Substitutions in a nanobody against a MafI family immunity protein

The target is a MafI family immunity protein from Bacillota: MNMDIILDIAKRIKLPTKDIELIGEYLEYREWGIAFEVLCSAIEYDKIQISLVDYSEIKQIGEYMEMDKELWEVFKI

The starting nanobody, numbered sequentially along its chain: QVQLQESGGGLVQSGGSLRLSCAASRNINILFIMGWYRQAPGNQRELVASITKYRIASYVDSVKGRFTISRDIAENTVYLQMNSLNPEDTAVYYCKGHERRINGVDEYWGKGTQVTVSS

Here is the predicted structure of the unmutated complex.
């Protein structure tokens, strides 16, 4: 799986510019888990509206990386 | 505003261990990511280890198996346990934290602590 998808999702759902920059920085370090947590925490904290398709992609990424499902299960779709 | 203060650096022989501490001036639960960076003379500052408030830890390849990052909420501190040190670990080590804010994040840096590993 290409982890640039994390940045693509962040831009598509219009995360704040500082969050997008932070995600990009962690992806450059190959810190994909932290980049994913920035994405998830921004969605939860700012209550960003996402579609069911967006949620499904985020869930798939989290499961692929074997991350804690509470990172994305807190979203209310 | 959050102030971060590193401690625990020093001189150690190759193969030795050090434990760095990063104390925060406010409850570290407001810092959803904290991490350690290092900068050797003539190099760019580089990531070493990160930990989230959900305690997901990550490490760069050069320190995996030797370094451990941890959070202590009761002491309001993040630690970096450094084992099996070698001269290539010599650097100034900086603590960094990110505070989640509406529409973004704030970034805070410590002043750094010197780690010197002699052969």
């Amino acid at each position: 799986m290409n982890m640039d998808i994390i940045l693509d999702i962040a831009k598509r759902i219009k995360l704040p510019t500082k969050d997008i920059e932070l995600i990009g920085e962690y992806l450059e370090y190959r810190e994909w888990g932290i980049a994913f947590e920035v994405l998830c925490s921004a969605i939860e904290y700012d209550k960003i509206q996402i579609s069911l398709v967006d949620y499904s992609e985020i869930k798939q990424i989290g499961e692929y990386m074997e991350m804690d499902k509470e990172l994305w299960e807190v979203f209310k779709i | 505003q959050v102030q971060l203060q590193e401690s625990g650096g020093g001189l150690v022989q190759s193969g030795g261990s050090l434990r760095l501490s990063c104390a925060a001036s406010r409850n570290i639960n407001i810092l959803f990511i904290m991490g350690w960076y290092r900068q050797a003379p003539g190099n760019q500052r580089e990531l070493v280890a990160s930990i989230t408030k959900y305690r997901i830890a990550s490490y760069v390849d050069s320190v995996k198996g030797r370094f451990t990052i941890s959070r202590d909420i009761a002491e309001n501190t993040v630690y970096l346990q450094m084992n099996s040190l070698n001269p290539e670990d010599t650097a100034v080590y900086y603590c960094k934290g990110h505070e989640r804010r509406i529409n973004g994040v704030d970034e805070y840096w410590g002043k750094g602590t010197q780690v010197t590993v002699s052969s």

All structures and binding effects here come from computed models of the complex, not from measurements.

1. H98G, in the binder's CDR3, is a predicted loss for binding. His98 rests against the target's Leu22, and with glycine in its place the complex has no reliable predicted arrangement. Glycine probably leaves the leucine uncovered and may also loosen the base of the loop. The starting design stays.

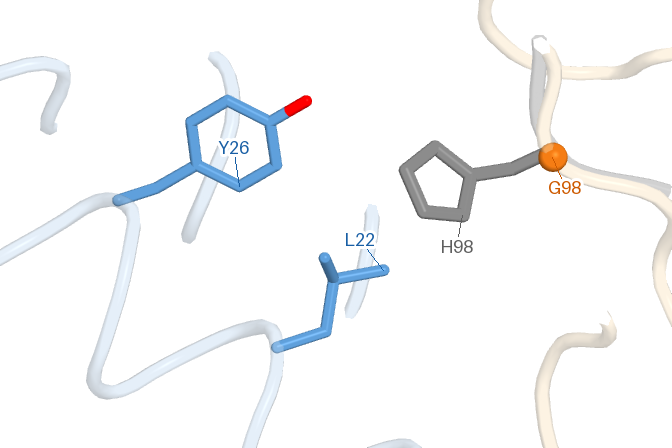
H98G near target Leu22 and Tyr26, with the old side chain in gray, the new residue in orange and the target's residues in blue. These views use one predicted model apiece and draw its polar contacts as dashes; the text counts only contacts that most of the models share.

2. S50G, in CDR2, is predicted to preserve the affinity of the best design so far. The binder's Ser50 only grazes target Tyr26 and Ile34. Glycine keeps a faint contact with Ile34, while binder Ser58 settles against target Glu31. Little seems to be lost or gained, and the substitution is not kept.

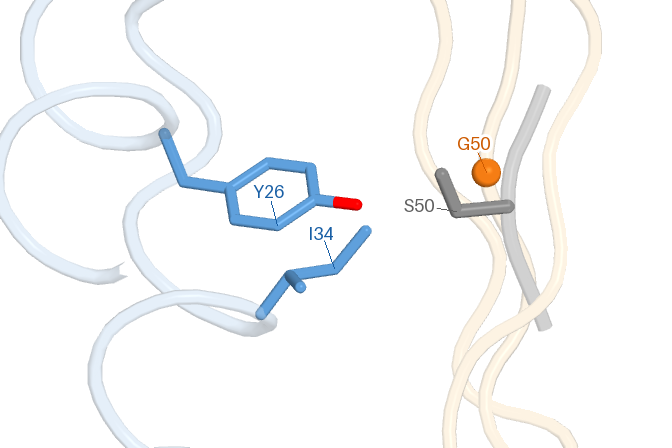
S50G beside target Tyr26 and Ile34.

3. The variant with K96L and R100L, both in CDR3, is a weaker predicted binder than the best design so far. Binder Lys96 hardly reaches target Glu25, but Arg100 is deeply engaged with the target: it forms a salt bridge with Asp19, hydrogen bonds to Ser41 and the Val38 backbone, and lies along Ser41, Ala42 and Tyr45. Leucine can make none of these polar bonds, and the variant cannot be placed on the target with confidence. Losing the arginine is the likelier cause, although the pair does not isolate it. Both substitutions are dropped.

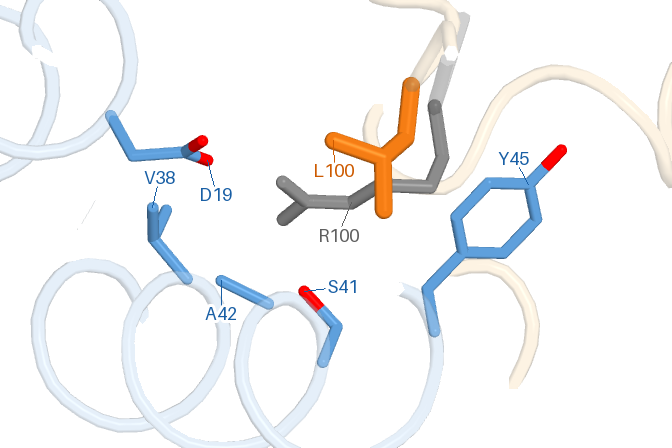
R100L, with the variant laid onto the earlier design's pose, among target Asp19, Val38, Ser41, Ala42 and Tyr45.

4. For R101N, in CDR3, the computed verdict is neutral. Binder Arg101 skims target Tyr45 and Asp46, and asparagine skims only Tyr45. Elsewhere, binder Asp106 gains a salt bridge with target Lys18, while binder Asn103 loses its backbone hydrogen bond to target Asp46. These changes may offset each other, and Arg101 stays.

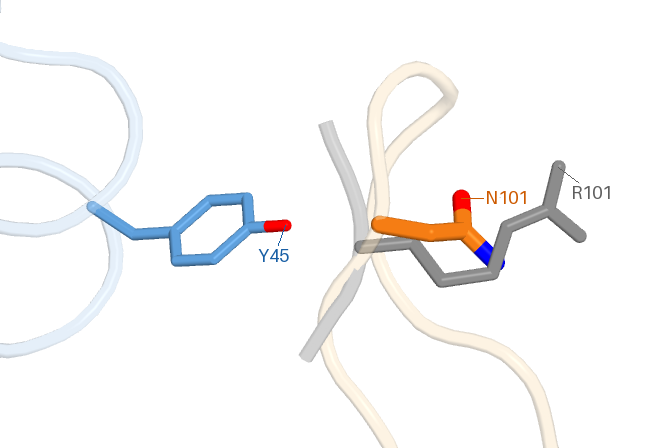
R101N beside target Tyr45.

5. I33W in CDR1, together with V105K in CDR3, is predicted to weaken binding. Binder Ile33 sits against target Tyr26 and Ile34, and binder Val105 lies at the edge of target Lys18, Asp19 and Leu22. The variant gives no dependable model of the complex. Tryptophan may be too large for its hydrophobic site, and lysine brings a positive charge near Lys18, so either could be responsible. Neither is kept.

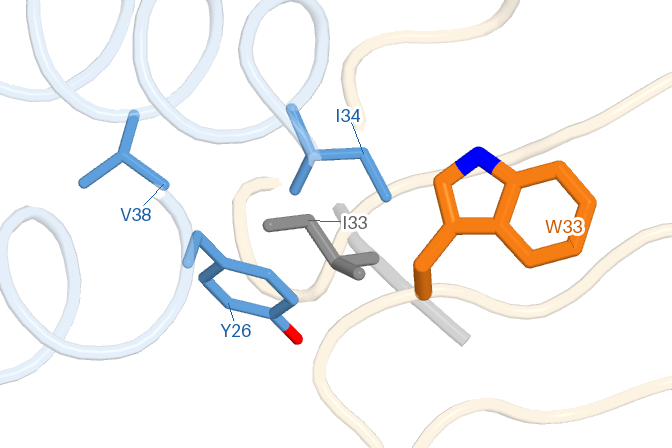
I33W among target Tyr26, Ile34 and Val38.

6. For I33F in CDR1 with I56F in CDR2, the computed result is weaker binding. Binder Ile56 makes only glancing contact with target Glu37, Met67 and Leu71, whereas Ile33 already fits against target Tyr26 and Ile34. With two phenylalanines, the binding mode becomes uncertain. Both variants with an aromatic ring at position 33 fare worse, which suggests crowding, but each carries a second substitution. The starting design remains the best so far.

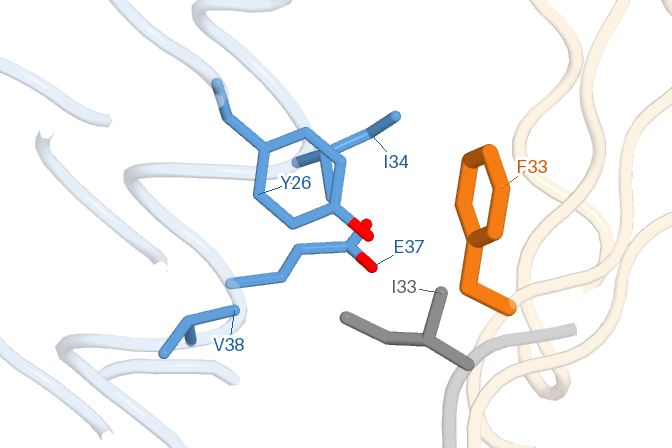
I33F among target Tyr26, Ile34, Glu37 and Val38.

7. N103G, in CDR3, is a predicted gain for binding. The hydrogen bond from this position to target Asp46 uses the binder's backbone, so it survives removal of the side chain. New contacts appear elsewhere: binder Val105 meets target Lys18, binder Asp106 forms a salt bridge with the same lysine, and framework Leu47 makes a backbone hydrogen bond to target Tyr29. A smaller residue plausibly lets the loop settle closer to the target. This variant becomes the best design so far.

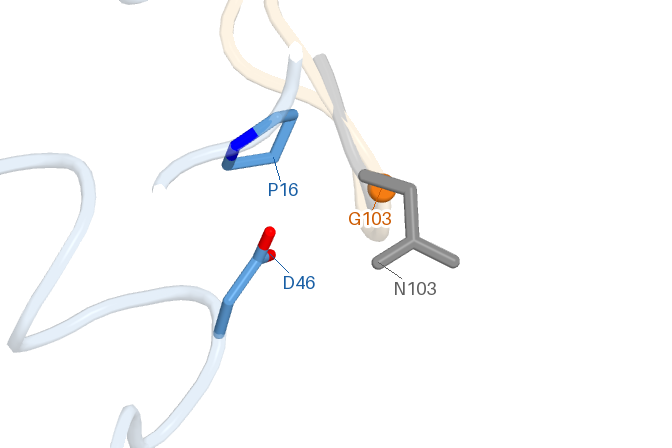
N103G beside target Pro16 and Asp46.

8. R101L with G104V, both in CDR3, is predicted to reduce affinity sharply compared with the best design so far. Binder Arg101 only brushes target Tyr45 and Asp46, and binder Gly104 does the same with target Pro16, Asp19 and Asp46. Yet replacing them leaves no convincing model of the complex. Such light contacts do not explain the loss. A branched valine may distort a turn that needs glycine, though the leucine could contribute too. Both are discarded.

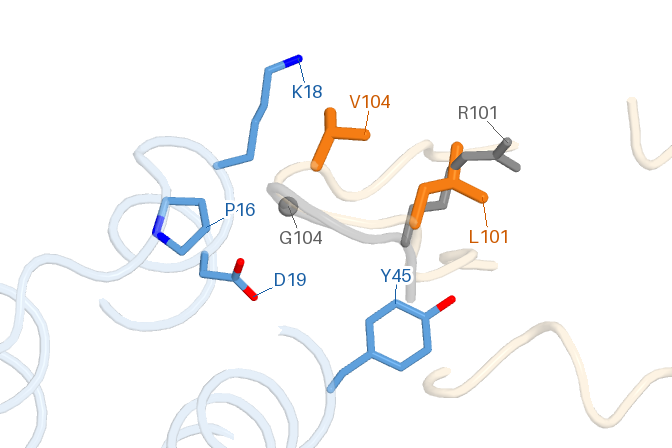
G104V and R101L near target Pro16, Lys18, Asp19 and Tyr45.

9. The variant with F32L in CDR1 and I102R in CDR3 is a stronger predicted binder than the best design so far. In that design, binder Phe32 contacts target Val38, whereas leucine fits against both Val38 and Ser41. Binder Ile102 leans on target Tyr45, while arginine only skirts Tyr45 and Asp46. Binder Ser50 also gains a hydrogen bond to target Tyr26, and binder Ser58 comes against target Glu31. Leucine may suit the helix surface better, and arginine may benefit from the nearby negative charge, but their effects cannot be separated. Both are carried forward.

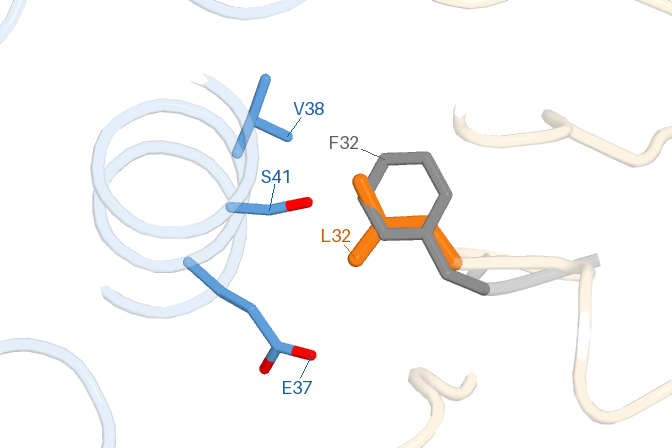
F32L beside target Glu37, Val38 and Ser41.

10. For T52Y, in CDR2, the computed verdict is a large loss. Binder Thr52 nestles against target Ile34 and Glu37 and hydrogen bonds to the glutamate. Tyrosine still touches Glu37 but bonds to its backbone and gives up Ile34. CDR1 suffers too, as Leu32 parts from target Val38 and Ser41, and Ile33 from target Ile34. The large ring seems to prop the neighbouring loop away from the target, and Thr52 stays.

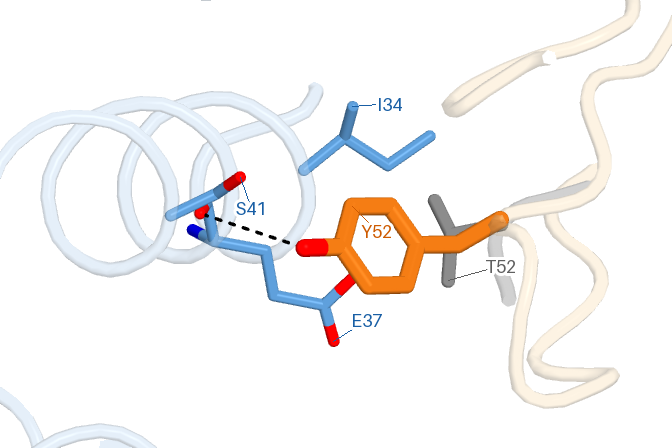
T52Y beside target Ile34, Glu37 and Ser41.

11. L32S, in CDR1, is predicted to weaken binding greatly. Leucine covers target Val38 and Ser41, while the small, polar serine holds no lasting contact. Binder Arg100 loses its hydrogen bond to the target's Val38 backbone, Ser50 its bond to target Tyr26, and Ser58 its contact with target Glu31. A new contact between framework Leu47 and Tyr26 does not compensate. Hydrophobic packing at position 32 appears to steady the wider interface, and Leu32 is retained.

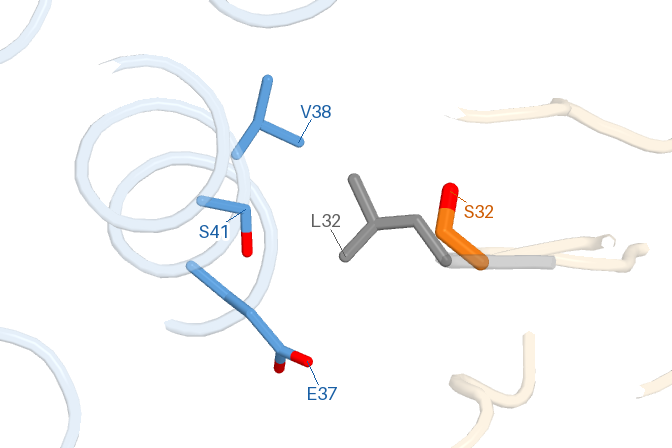
L32S beside target Glu37, Val38 and Ser41.

12. For I56R, in CDR2, the computed result is tighter binding. Isoleucine scarcely reaches target Gly33, Ile34, Glu37 and Met67. Arginine lies along Gly33, Ile34 and Glu37 and forms a salt bridge with the glutamate. Its long chain and positive tip apparently suit this partly nonpolar, partly acidic surface, outweighing the lost contact between binder Ile33 and target Ile34. This is now the best design so far.

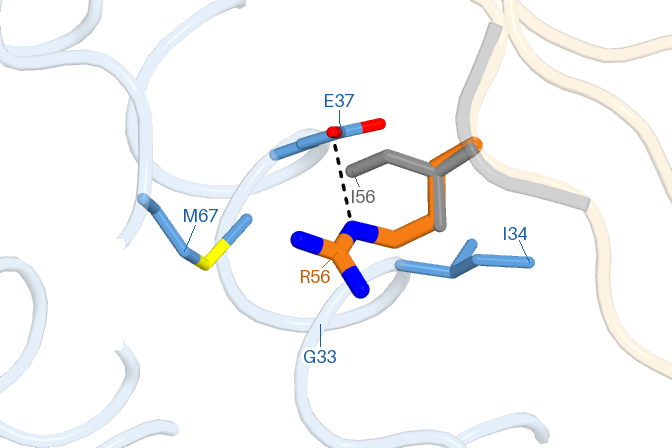
I56R among target Gly33, Ile34, Glu37 and Met67.

13. G104N, in CDR3, is a large predicted loss for binding. Glycine sits lightly by target Pro16, Asp19 and Asp46, and asparagine just as lightly by Pro16, Lys18 and Asp19. However, the binder's adjacent Val105 loses its backbone hydrogen bond to Asp19, and Ser50 loses packing against target Tyr26. Binder Ile33 regains target Ile34 and binder Ser58 bonds to target Glu31, without making up the difference. A side chain here may force the loop into a less suitable shape, and Gly104 stays.

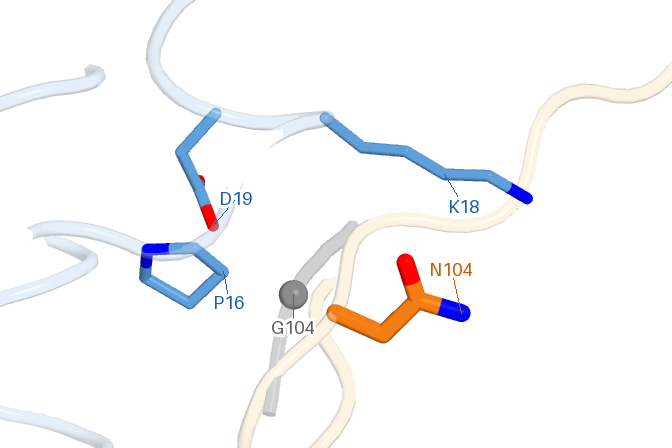
G104N near target Pro16, Lys18 and Asp19.

14. V105L, in CDR3, is predicted to reduce affinity markedly compared with the best design so far. By now binder Val105 fits against target Lys18, Asp19 and Leu22, with its backbone hydrogen bonded to Asp19. Leucine keeps only the packing against Asp19. Although the substitution is chemically conservative, the site seems to need valine's compact shape, which may also hold the backbone in position for bonding. Valine is retained.

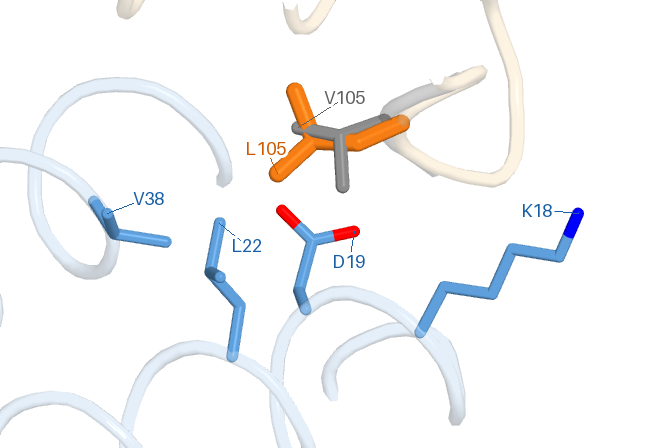
V105L among target Lys18, Asp19, Leu22 and Val38.

15. The G104H variant is a much weaker predicted binder than the best design so far. Unlike glycine, histidine at this CDR3 position presses against target Lys18, but binder Val105 loses its own contact with that lysine. Framework Tyr37 also loses a hydrogen bond to target Glu25, and binder Ile33, Ser50 and Ser58 change contacts as they do with G104N. Different side chains thus give similar losses, suggesting that the loop depends on glycine's small size or backbone freedom. Histidine is not kept.

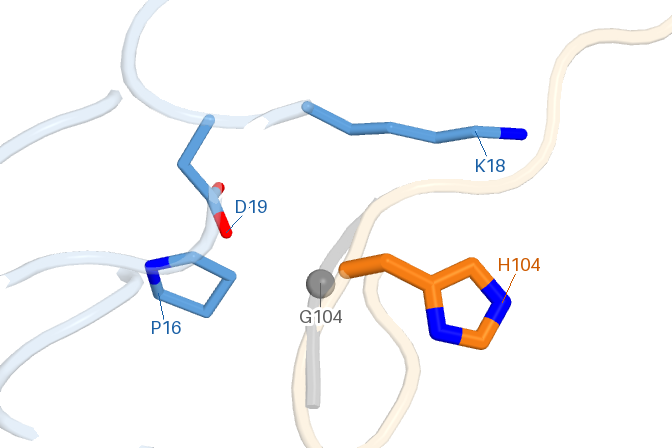
G104H near target Pro16, Lys18 and Asp19.

16. For S58A in CDR2 with G103A in CDR3, the computed verdict is a gain. Binder Ala58 rests against target Glu31 as serine does, and binder Ala103 keeps the backbone hydrogen bond to target Asp46. The contacts therefore do not explain the improvement. Alanine might stiffen CDR3 while remaining small, or spare position 58 the cost of burying a hydroxyl, but neither substitution is tested alone. Both are carried forward.

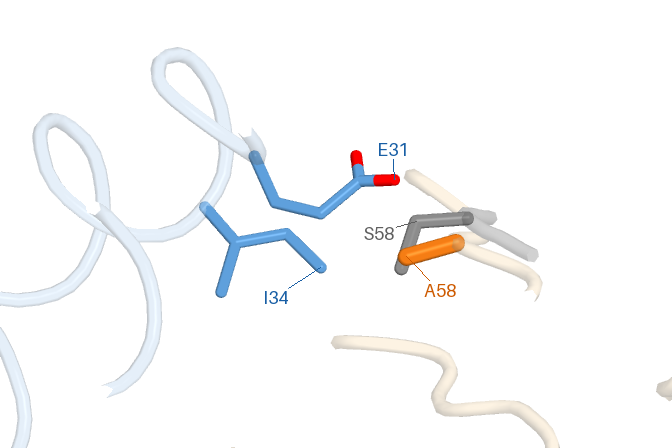
S58A beside target Glu31 and Ile34.

17. V105K, in CDR3 and this time alone, is predicted to weaken binding severely. Valine's packing against target Lys18, Asp19 and Leu22 disappears along with its backbone bond to Asp19, and lysine finds no stable partner. Binder Leu32 leaves target Val38, and binder Tyr37 and Ala103 lose their bonds to target Glu25 and Asp46. In exchange, binder Tyr54 reaches target Ser41 and binder Arg102 forms a salt bridge with Asp46. As with leucine, the longer side chain probably fits poorly, and repulsion from Lys18 may add to the cost. Val105 stays.

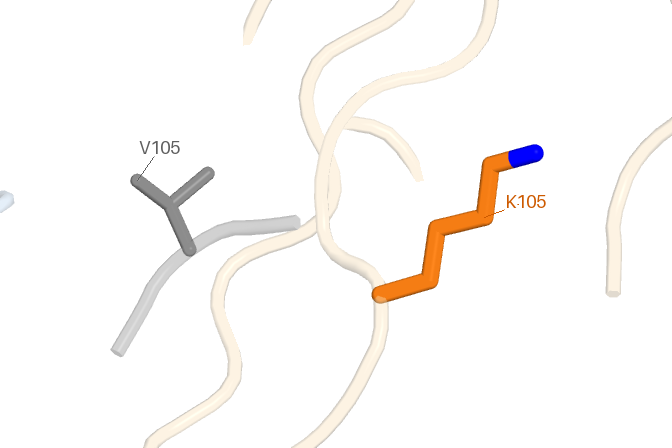
V105K, with the old binder laid onto the new pose and no target residue close enough to be drawn.

The best design overall comes from trial 16. It differs from the start by F32L, I56R, S58A, I102R and N103A, is predicted to bind far better, and has a confidently modelled interface.

Its sequence is: QVQLQESGGGLVQSGGSLRLSCAASRNINILLIMGWYRQAPGNQRELVASITKYRRAAYVDSVKGRFTISRDIAENTVYLQMNSLNPEDTAVYYCKGHERRRAGVDEYWGKGTQVTVSS

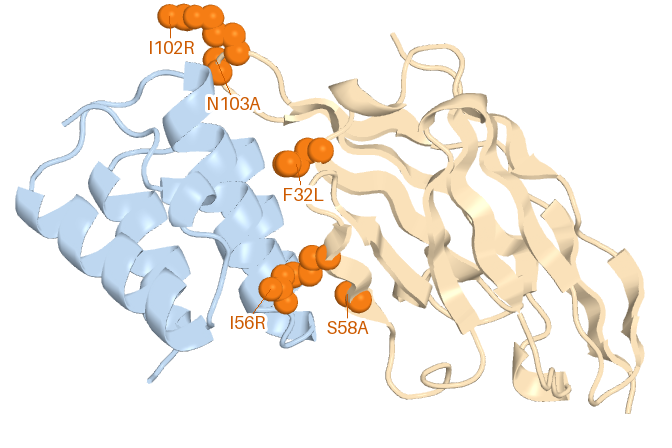
The whole final complex, with the target in pale blue, the binder in pale orange and the side chains that differ from the start as orange spheres.

Against this largely helical site, the predictions favor a binder that pairs long, positive side chains with the target's acidic residues. Binder Arg56 at target Glu37 and binder Arg100 at target Asp19 each combine a salt bridge with packing, while binder Asp106 answers the target's Lys18. Around them, the models favor aliphatic side chains of closely matched size: Leu32 on target Val38 and Ser41, Ile33 on target Tyr26, and Val105 on target Lys18, Asp19 and Leu22.

The favored binder also has small hydroxyl residues, Ser50 and Thr52, to bond with target Tyr26 and Glu37, and rings, Tyr54 and His98, to cover target Leu71 and Leu22. Its framework contributes Tyr37 and Leu47 at target Glu25 and Tyr29. Small residues suit binder position 58, next to target Glu31, and position 103, whose backbone bonds to target Asp46, while position 104 does best as glycine.

The predictions disfavor a bulky ring at binder position 52, a side chain at 104, a longer residue at 105, and cutting back the side chains at 32 or 98. On the less certain evidence of paired substitutions, they also disfavor an aromatic residue at 33 and the loss of Arg100.